Designing a minibinder against a Brucella SET domain protein

An arginine, long enough to pack against and charged at its tip, stands among exposed hydrophobic side chains on a helix of the target, a SET domain-containing protein from Brucella. Every structure and binding change described here came from computation, and none was measured.

Target sequence: MTAAPIRYLLSTPSFARNDAEVDFKLRPAPRRRGDKSQWVDGDGIKVRLVSRAANLRGLKQGAEIYVGYGYEHWPLSERIDASILIRMRNFNELAFQNSRI

Starting binder sequence: PRSPDELVNESLEMLEYLLRMTNEQLREFLRKNPDTVLRMFDAFIEAVKAEAGNDEKERRRVPNLILLKESFEREIEEVRRQ

A model of the two together, with the target as the first chain:
């Protein structure tokens, strides 16, 4: 009925693998043409790297967001813009997780 | 006195701290600390204005921050009614 769920990892390309696979224990997903998801989490939900705030403008309703260590290395302006976009879209439904354990 | 850069960093850290909360945790935090959160937004908005100067790209954040503050005001009012 709804589109398939997707989750987002906020990080940089250089930190993303460690954030996803070590810190959040996500499984690598096969990269296929047109599929931008890089991981699958323990719920079987695809996870996509987001390395720029502008990529959050189409944030799907109910999407959960993993906040990786790489996010802390984003430029300040990008962190401000991301925080605004996330809270404005889904104020009452956001659950940020630094760790699933 | 704190510079605008320092105020922006501190305000952002608080906002990101709030983003990591569940909705229940956030509502409890807002119940206990409503004035702190709103004062943070006021300082944040003024600091972003000061940092932006006449840079239109940077000034675009100001209306969005005001809308975000208004969302928090509504949530605080809702929490107080409970």
């Amino acid at each position: 009925m709804t589109a398939a769920p997707i989750r987002y990892l906020l990080s940089t390309p250089s930190f993303a693998r460690n954030d996803a696979e070590v810190d959040f224990k996500l499984r690598p997903a096969p990269r296929r043409r047109g599929d931008k998801s890089q991981w699958v989490d323990g719920d079987g939900i695809k996870v996509r790297l987001v390395s720029r705030a502008a990529n959050l403008r189409g944030l799907k309703q109910g999407a959960e967001i993993y906040v990786g260590y790489g996010y802390e290395h984003w430029p300040l302006s990008e962190r401000i813009d991301a925080s605004i976009l996330i809270r404005m879209r889904n104020f009452n439904e956001l659950a940020f997780q630094n760790s699933r354990i | 006195p704190r510079s605008p850069d320092e105020l922006v960093n501190e305000s952002l850290e608080m906002l990101e701290y709030l983003l990591r909360m569940t909705n229940e945790q956030l509502r409890e935090f807002l119940r206990k600390n409503p004035d702190t959160v709103l004062r943070m937004f006021d300082a944040f908005i003024e600091a972003v204005k000061a940092e932006a100067g006449n840079d239109e790209k940077e000034r675009r954040r100001v209306p969005n921050l005001i809308l975000l503050k208004e969302s928090f005001e509504r949530e605080i009012e809702e929490v107080r009614r409970q």

That arginine is the target's Arg87. In the starting design, the binder's first helix lay against the target's Leu76, Arg79, Ile80, Ser83 and Arg87, while its fourth helix covered Ile80, Ile84 and Met88. Each variant was made from the incumbent, the best design so far, and compared with it. Edits always refer to the binder.

L12S + R20F + S71I + F72W was predicted to destabilize the complex. The binder's Leu12 had packed against the target's Leu76, Arg79 and Ile80, which a small polar serine would cover poorly. The variant had no reliable pose, however, and any of the edits could have contributed.

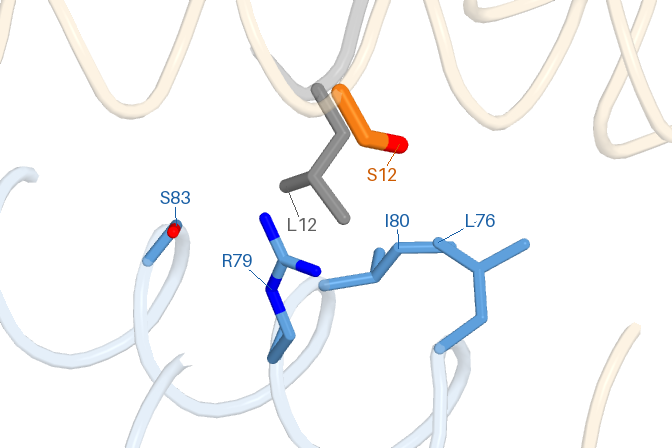
L12S overlaid on the earlier pose near the target's Leu76, Arg79, Ile80 and Ser83, with the old side chain gray, the new one orange and target residues blue. In every panel, a dashed line is a polar contact in that particular model; the text counts only contacts that most of the models share.

With L15R + E16R + L19F + F44L, predicted affinity decreased, and the binder's placement became uncertain. Its Glu16 had formed a salt bridge with the target's Arg79 and a hydrogen bond to the target's Tyr71. Arginine there would turn attraction into repulsion, though the other edits also altered packing residues.

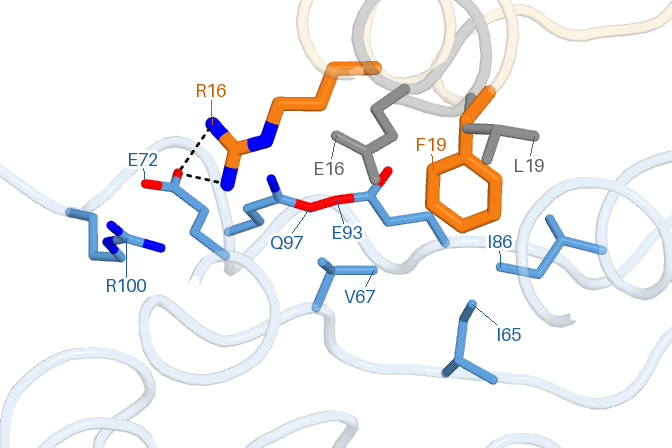
L19F and E16R, with target residues including Val67, Ile86 and Glu93.

F44L + L65I gave weaker predicted binding and no dependable pose. The binder's Phe44 had rested on the target's Ile80, and its Leu65 on Ile84. Both replacements stayed hydrophobic, suggesting that shape mattered as well as greasiness.

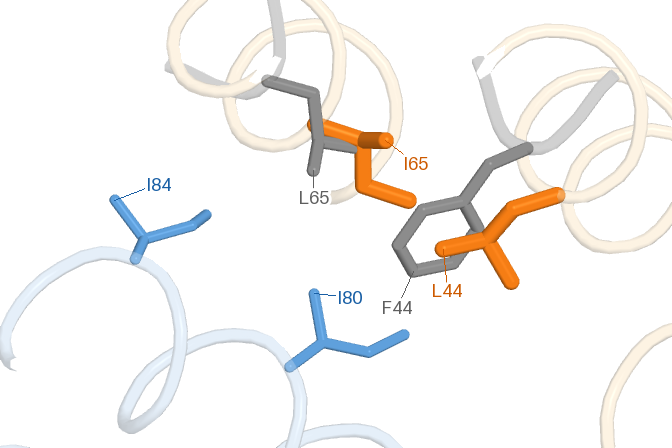
L65I and F44L, with the target's Ile80 and Ile84.

Predicted affinity fell with E16N + L19A, which could not be placed with confidence. Asparagine lacks the charge that paired with the target's Arg79, and alanine probably could not replace the leucine lying against the target's Ser83 and Arg87.

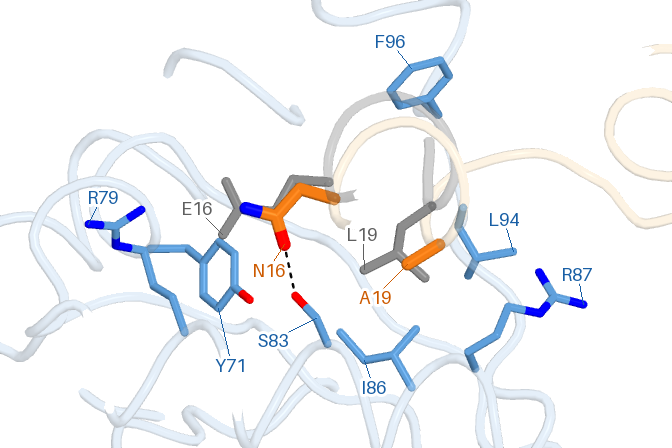
E16N and L19A, with target residues including Tyr71, Arg79, Ser83 and Arg87.

R20Y + F44A was predicted to destabilize the complex, leaving its arrangement unresolved. The binder's Arg20 had touched the target's Phe96. Trimming the binder's Phe44 may have uncovered the target's Ile80 or loosened the binder's own core.

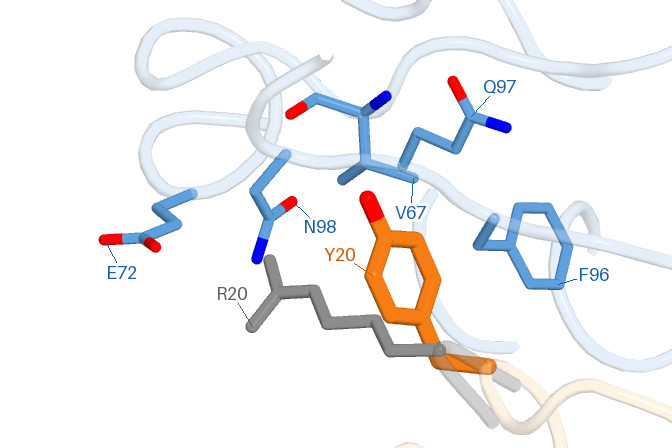
R20Y overlaid on the earlier pose, with target residues including Val67 and Phe96.

K32E + F72Y gave stronger predicted binding and became the incumbent. The binder's Phe72 had only grazed the target's Arg87, whereas tyrosine hydrogen-bonded to it and packed against both it and Phe91. A ring with a hydroxyl suits arginine's long stem and polar tip. This is the likelier explanation, since binder position 32 made no lasting contact, but the edits were not tested separately.

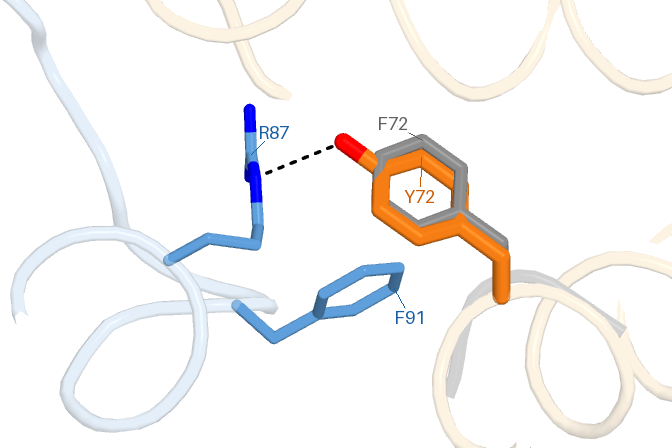
F72Y, with the target's Arg87 and Phe91.

L12F + Y72V sharply decreased predicted affinity, and no trustworthy pose emerged. Valine gave up the ring and hydroxyl that had engaged the target's Arg87, while phenylalanine may have fitted badly among the target's Leu76, Arg79 and Ile80.

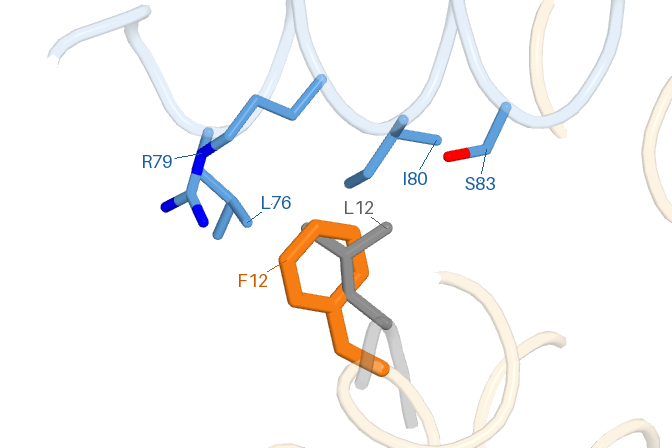
L12F, with the target's Leu76, Arg79, Ile80 and Ser83.

Predicted binding was much weaker with S71T + Y72P, whose docking was unclear. The binder's Ser71 and Tyr72 had both contacted the target's Phe91. Besides removing the tyrosine, proline lacks the backbone hydrogen that a helix needs, so it may have distorted the fourth helix.

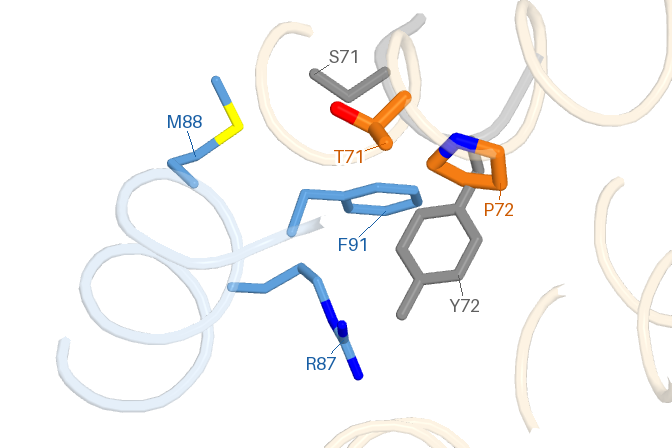
Y72P and S71T overlaid on the earlier pose, with the target's Arg87, Met88 and Phe91.

L15R + L67W was predicted to destabilize the complex greatly and yielded no convincing pose. The binder's Leu15 had packed on the target's Ser83, between Arg79 and Arg87, plausibly a poor place for more positive charge. Tryptophan also added bulk where leucine had just brushed the target's Met88.

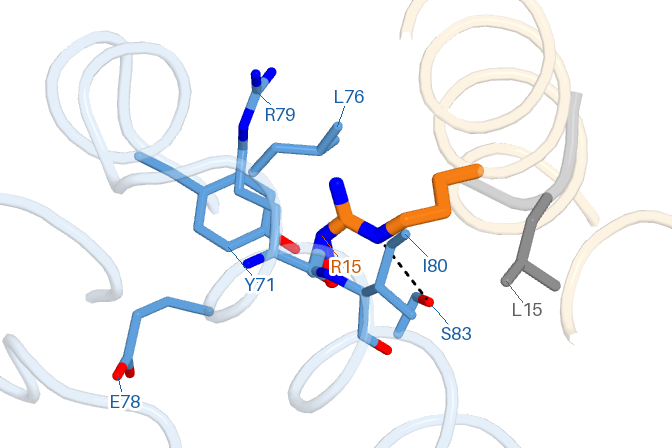
L15R, with target residues including Arg79, Ile80 and Ser83.

For L12I + L68D, predicted affinity dropped steeply, and the binder found no definite position. Its Leu68 had lain against the target's Ile84, Arg87 and Met88. Aspartate might seem a good partner for the arginine, but burying its charge beside the hydrophobic neighbors was probably costly. The isoleucine's share is unknown.

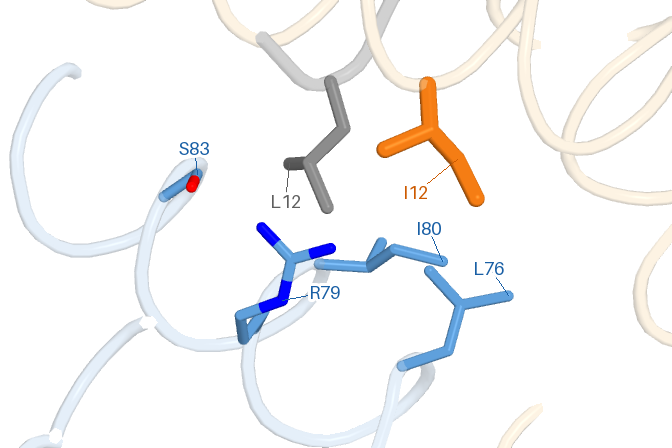
L12I, with the target's Leu76, Arg79, Ile80 and Ser83.

E16D + L26Y made predicted binding far weaker, with the pose left in doubt. Aspartate keeps glutamate's charge but is shorter, so it may have struggled to reach the target's Arg79 and Tyr71. Tyrosine also enlarged a side chain that had packed on the target's Phe91.

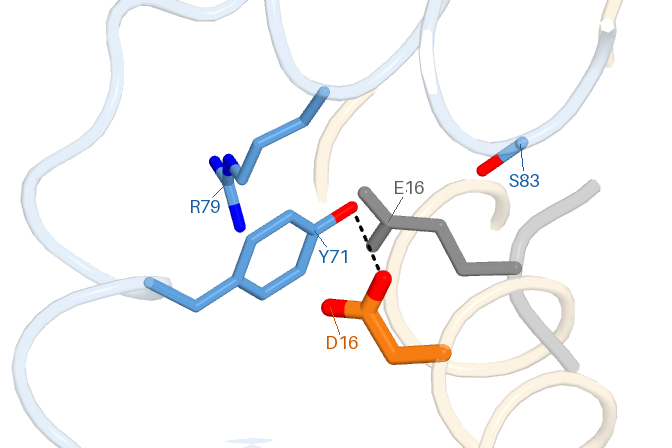
E16D, with the target's Tyr71, Arg79 and Ser83.

N9E + S71L was predicted to stabilize the complex and was carried forward. Glutamate packed on the target's Leu76, which asparagine had scarcely reached. Leucine traded serine's contact with the target's Phe91 for Met88, a good hydrophobic match. The binder also shifted: its Arg20 gained a salt bridge to the target's Glu93, while its Tyr72 and the backbone of its Leu18 lost hydrogen bonds to Arg87. The gain may reflect this whole rearrangement.

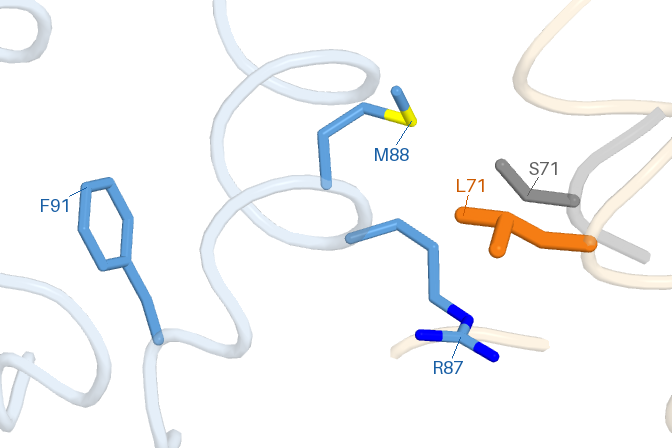
S71L, with the target's Arg87, Met88 and Phe91.

Predicted affinity increased with P63A + L67A, making it the new incumbent. The contacts do not explain this: binder position 63 stayed clear of the target, and position 67 lost most of its packing on the target's Met88. Alanine may simply have favored a regular fourth helix.

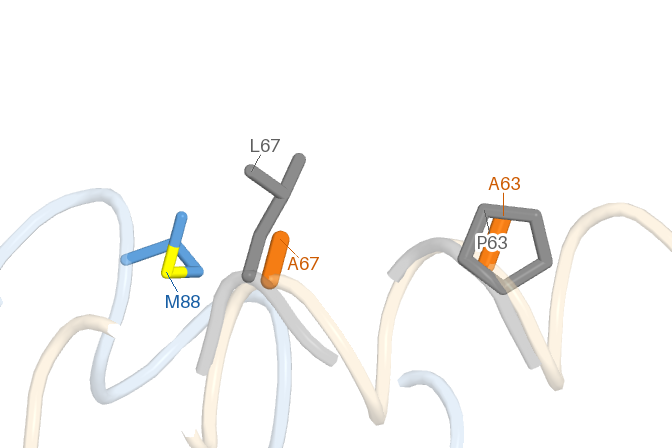
L67A and P63A, with the target's Met88.

L7I + R20Q weakened predicted binding. Binder position 7 made no persistent contact, but glutamine gave up the salt bridge to the target's Glu93 and settled on Phe96. The pose moved and gained contacts with the target's Arg87 and Phe91, apparently too little compensation.

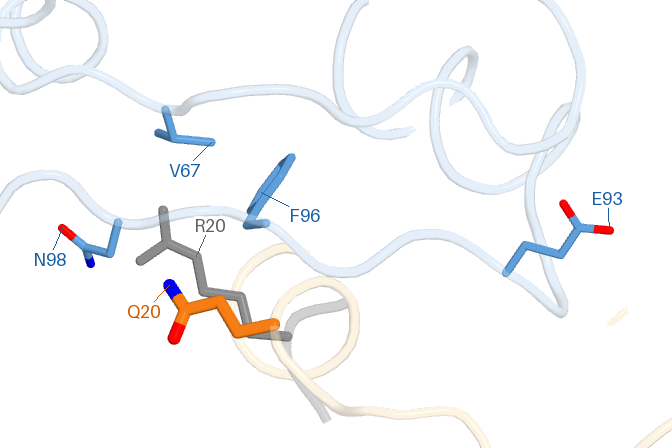
R20Q, with the target's Val67, Glu93, Phe96 and Asn98.

D5R + K57R was predicted to destabilize the complex. The binder's Lys57 had hardly touched the target's Asp81. Arginine formed salt bridges with the target's Glu78 and Asp81 but also approached its positive Arg52. Binder position 5 lost a faint contact with the target's Leu76, and the binder's Arg20 lost its bridge to Glu93. New salt bridges thus did not guarantee a net gain.

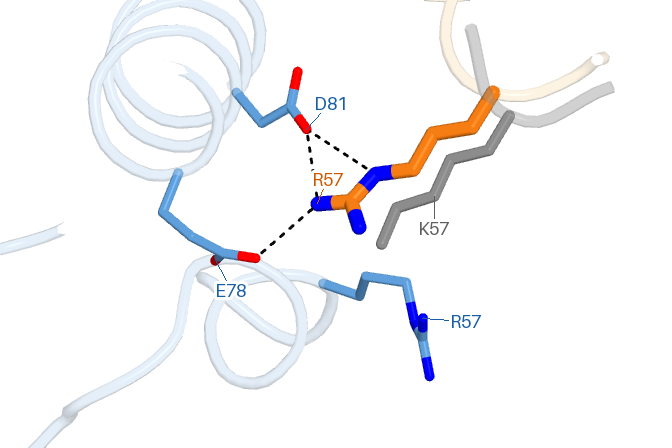
K57R, with the target's Arg57, Glu78 and Asp81.

K57E + R59Q + N64G + Q82E increased predicted affinity and replaced the incumbent. The contacts offer little explanation. The binder's Glu57 sat near the like-charged target Asp81, glycine gave up most of asparagine's packing on the target's Ile84, and the other edits made no stable contact. The binder's more negative overall charge may have suited this arginine-rich target.

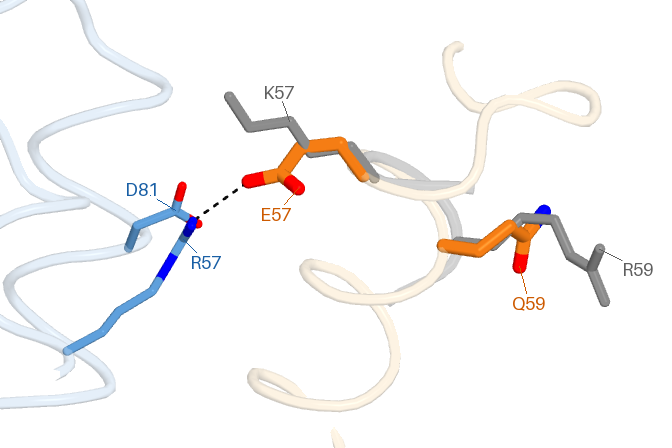
K57E and R59Q, with the target's Arg57 and Asp81.

With N23E + A50E, predicted binding was weaker. Neither position held a contact with the target before or after, and the binder's Glu16 regained a hydrogen bond to the target's Tyr71, so the cause is unclear. Added negative charge was evidently not a general recipe.

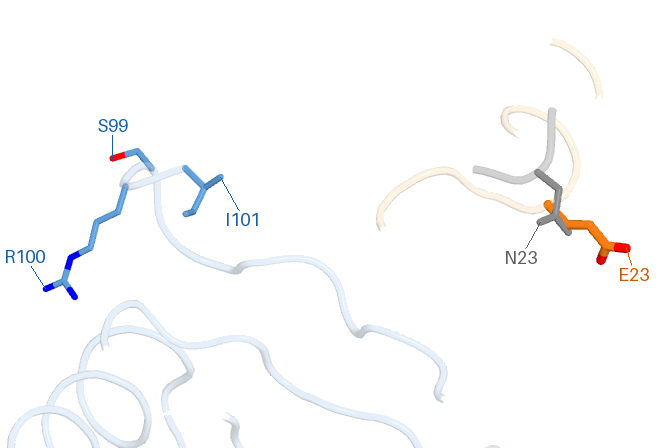
N23E, with the target's Ser99, Arg100 and Ile101.

L15T + T22M greatly decreased predicted affinity and left no credible pose. Binder position 22 had not engaged the target, while Leu15 had packed on the target's Ser83. As with arginine earlier, a more polar replacement may have spoiled that fit.

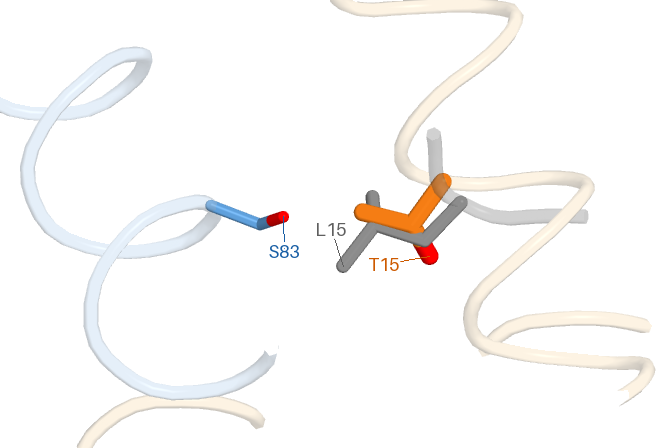
L15T, with the target's Ser83.

The best design overall combined K32E + F72Y, N9E + S71L, P63A + L67A and K57E + R59Q + N64G + Q82E. Its predicted binding was far stronger than the starting design's, and its interface was modelled with confidence.

Final binder sequence: PRSPDELVEESLEMLEYLLRMTNEQLREFLRENPDTVLRMFDAFIEAVKAEAGNDEEEQRRVAGLIALKELYEREIEEVRRE

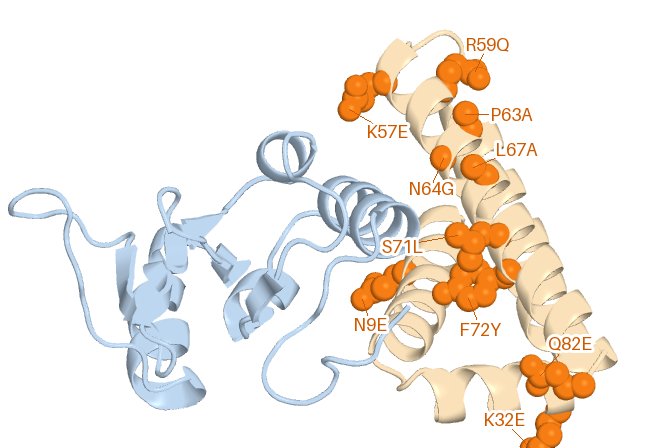
The final complex, with the target pale blue, the binder pale orange and side chains that differ from the start as orange spheres.

The predictions favor a binder that covers this target's hydrophobic stripe with well-fitted side chains. The binder's Leu12 lay over the target's Leu76 and Ile80, its Leu15 and Leu19 over Ser83, its Phe44 over Ile80, and its Leu65, Leu68 and Leu71 along Ile80, Ile84 and Met88. The target's Arg87 was framed by leucines and the binder's Tyr72, which kept its packing even after losing its hydrogen bond. Around this core, the favored design paired the binder's Glu16 with the target's Arg79, its Arg20 with Glu93, and its Arg61 with Asp81.

The predictions argue against shrinking, reshaping or charging the central hydrophobic residues, shortening or reversing the charge of the binder's Glu16, or placing proline within the fourth helix. Binder positions 64 and 67, by contrast, tolerated small side chains. Because every variant combined edits, these preferences are inferences from patterns, and no single edit's effect was isolated.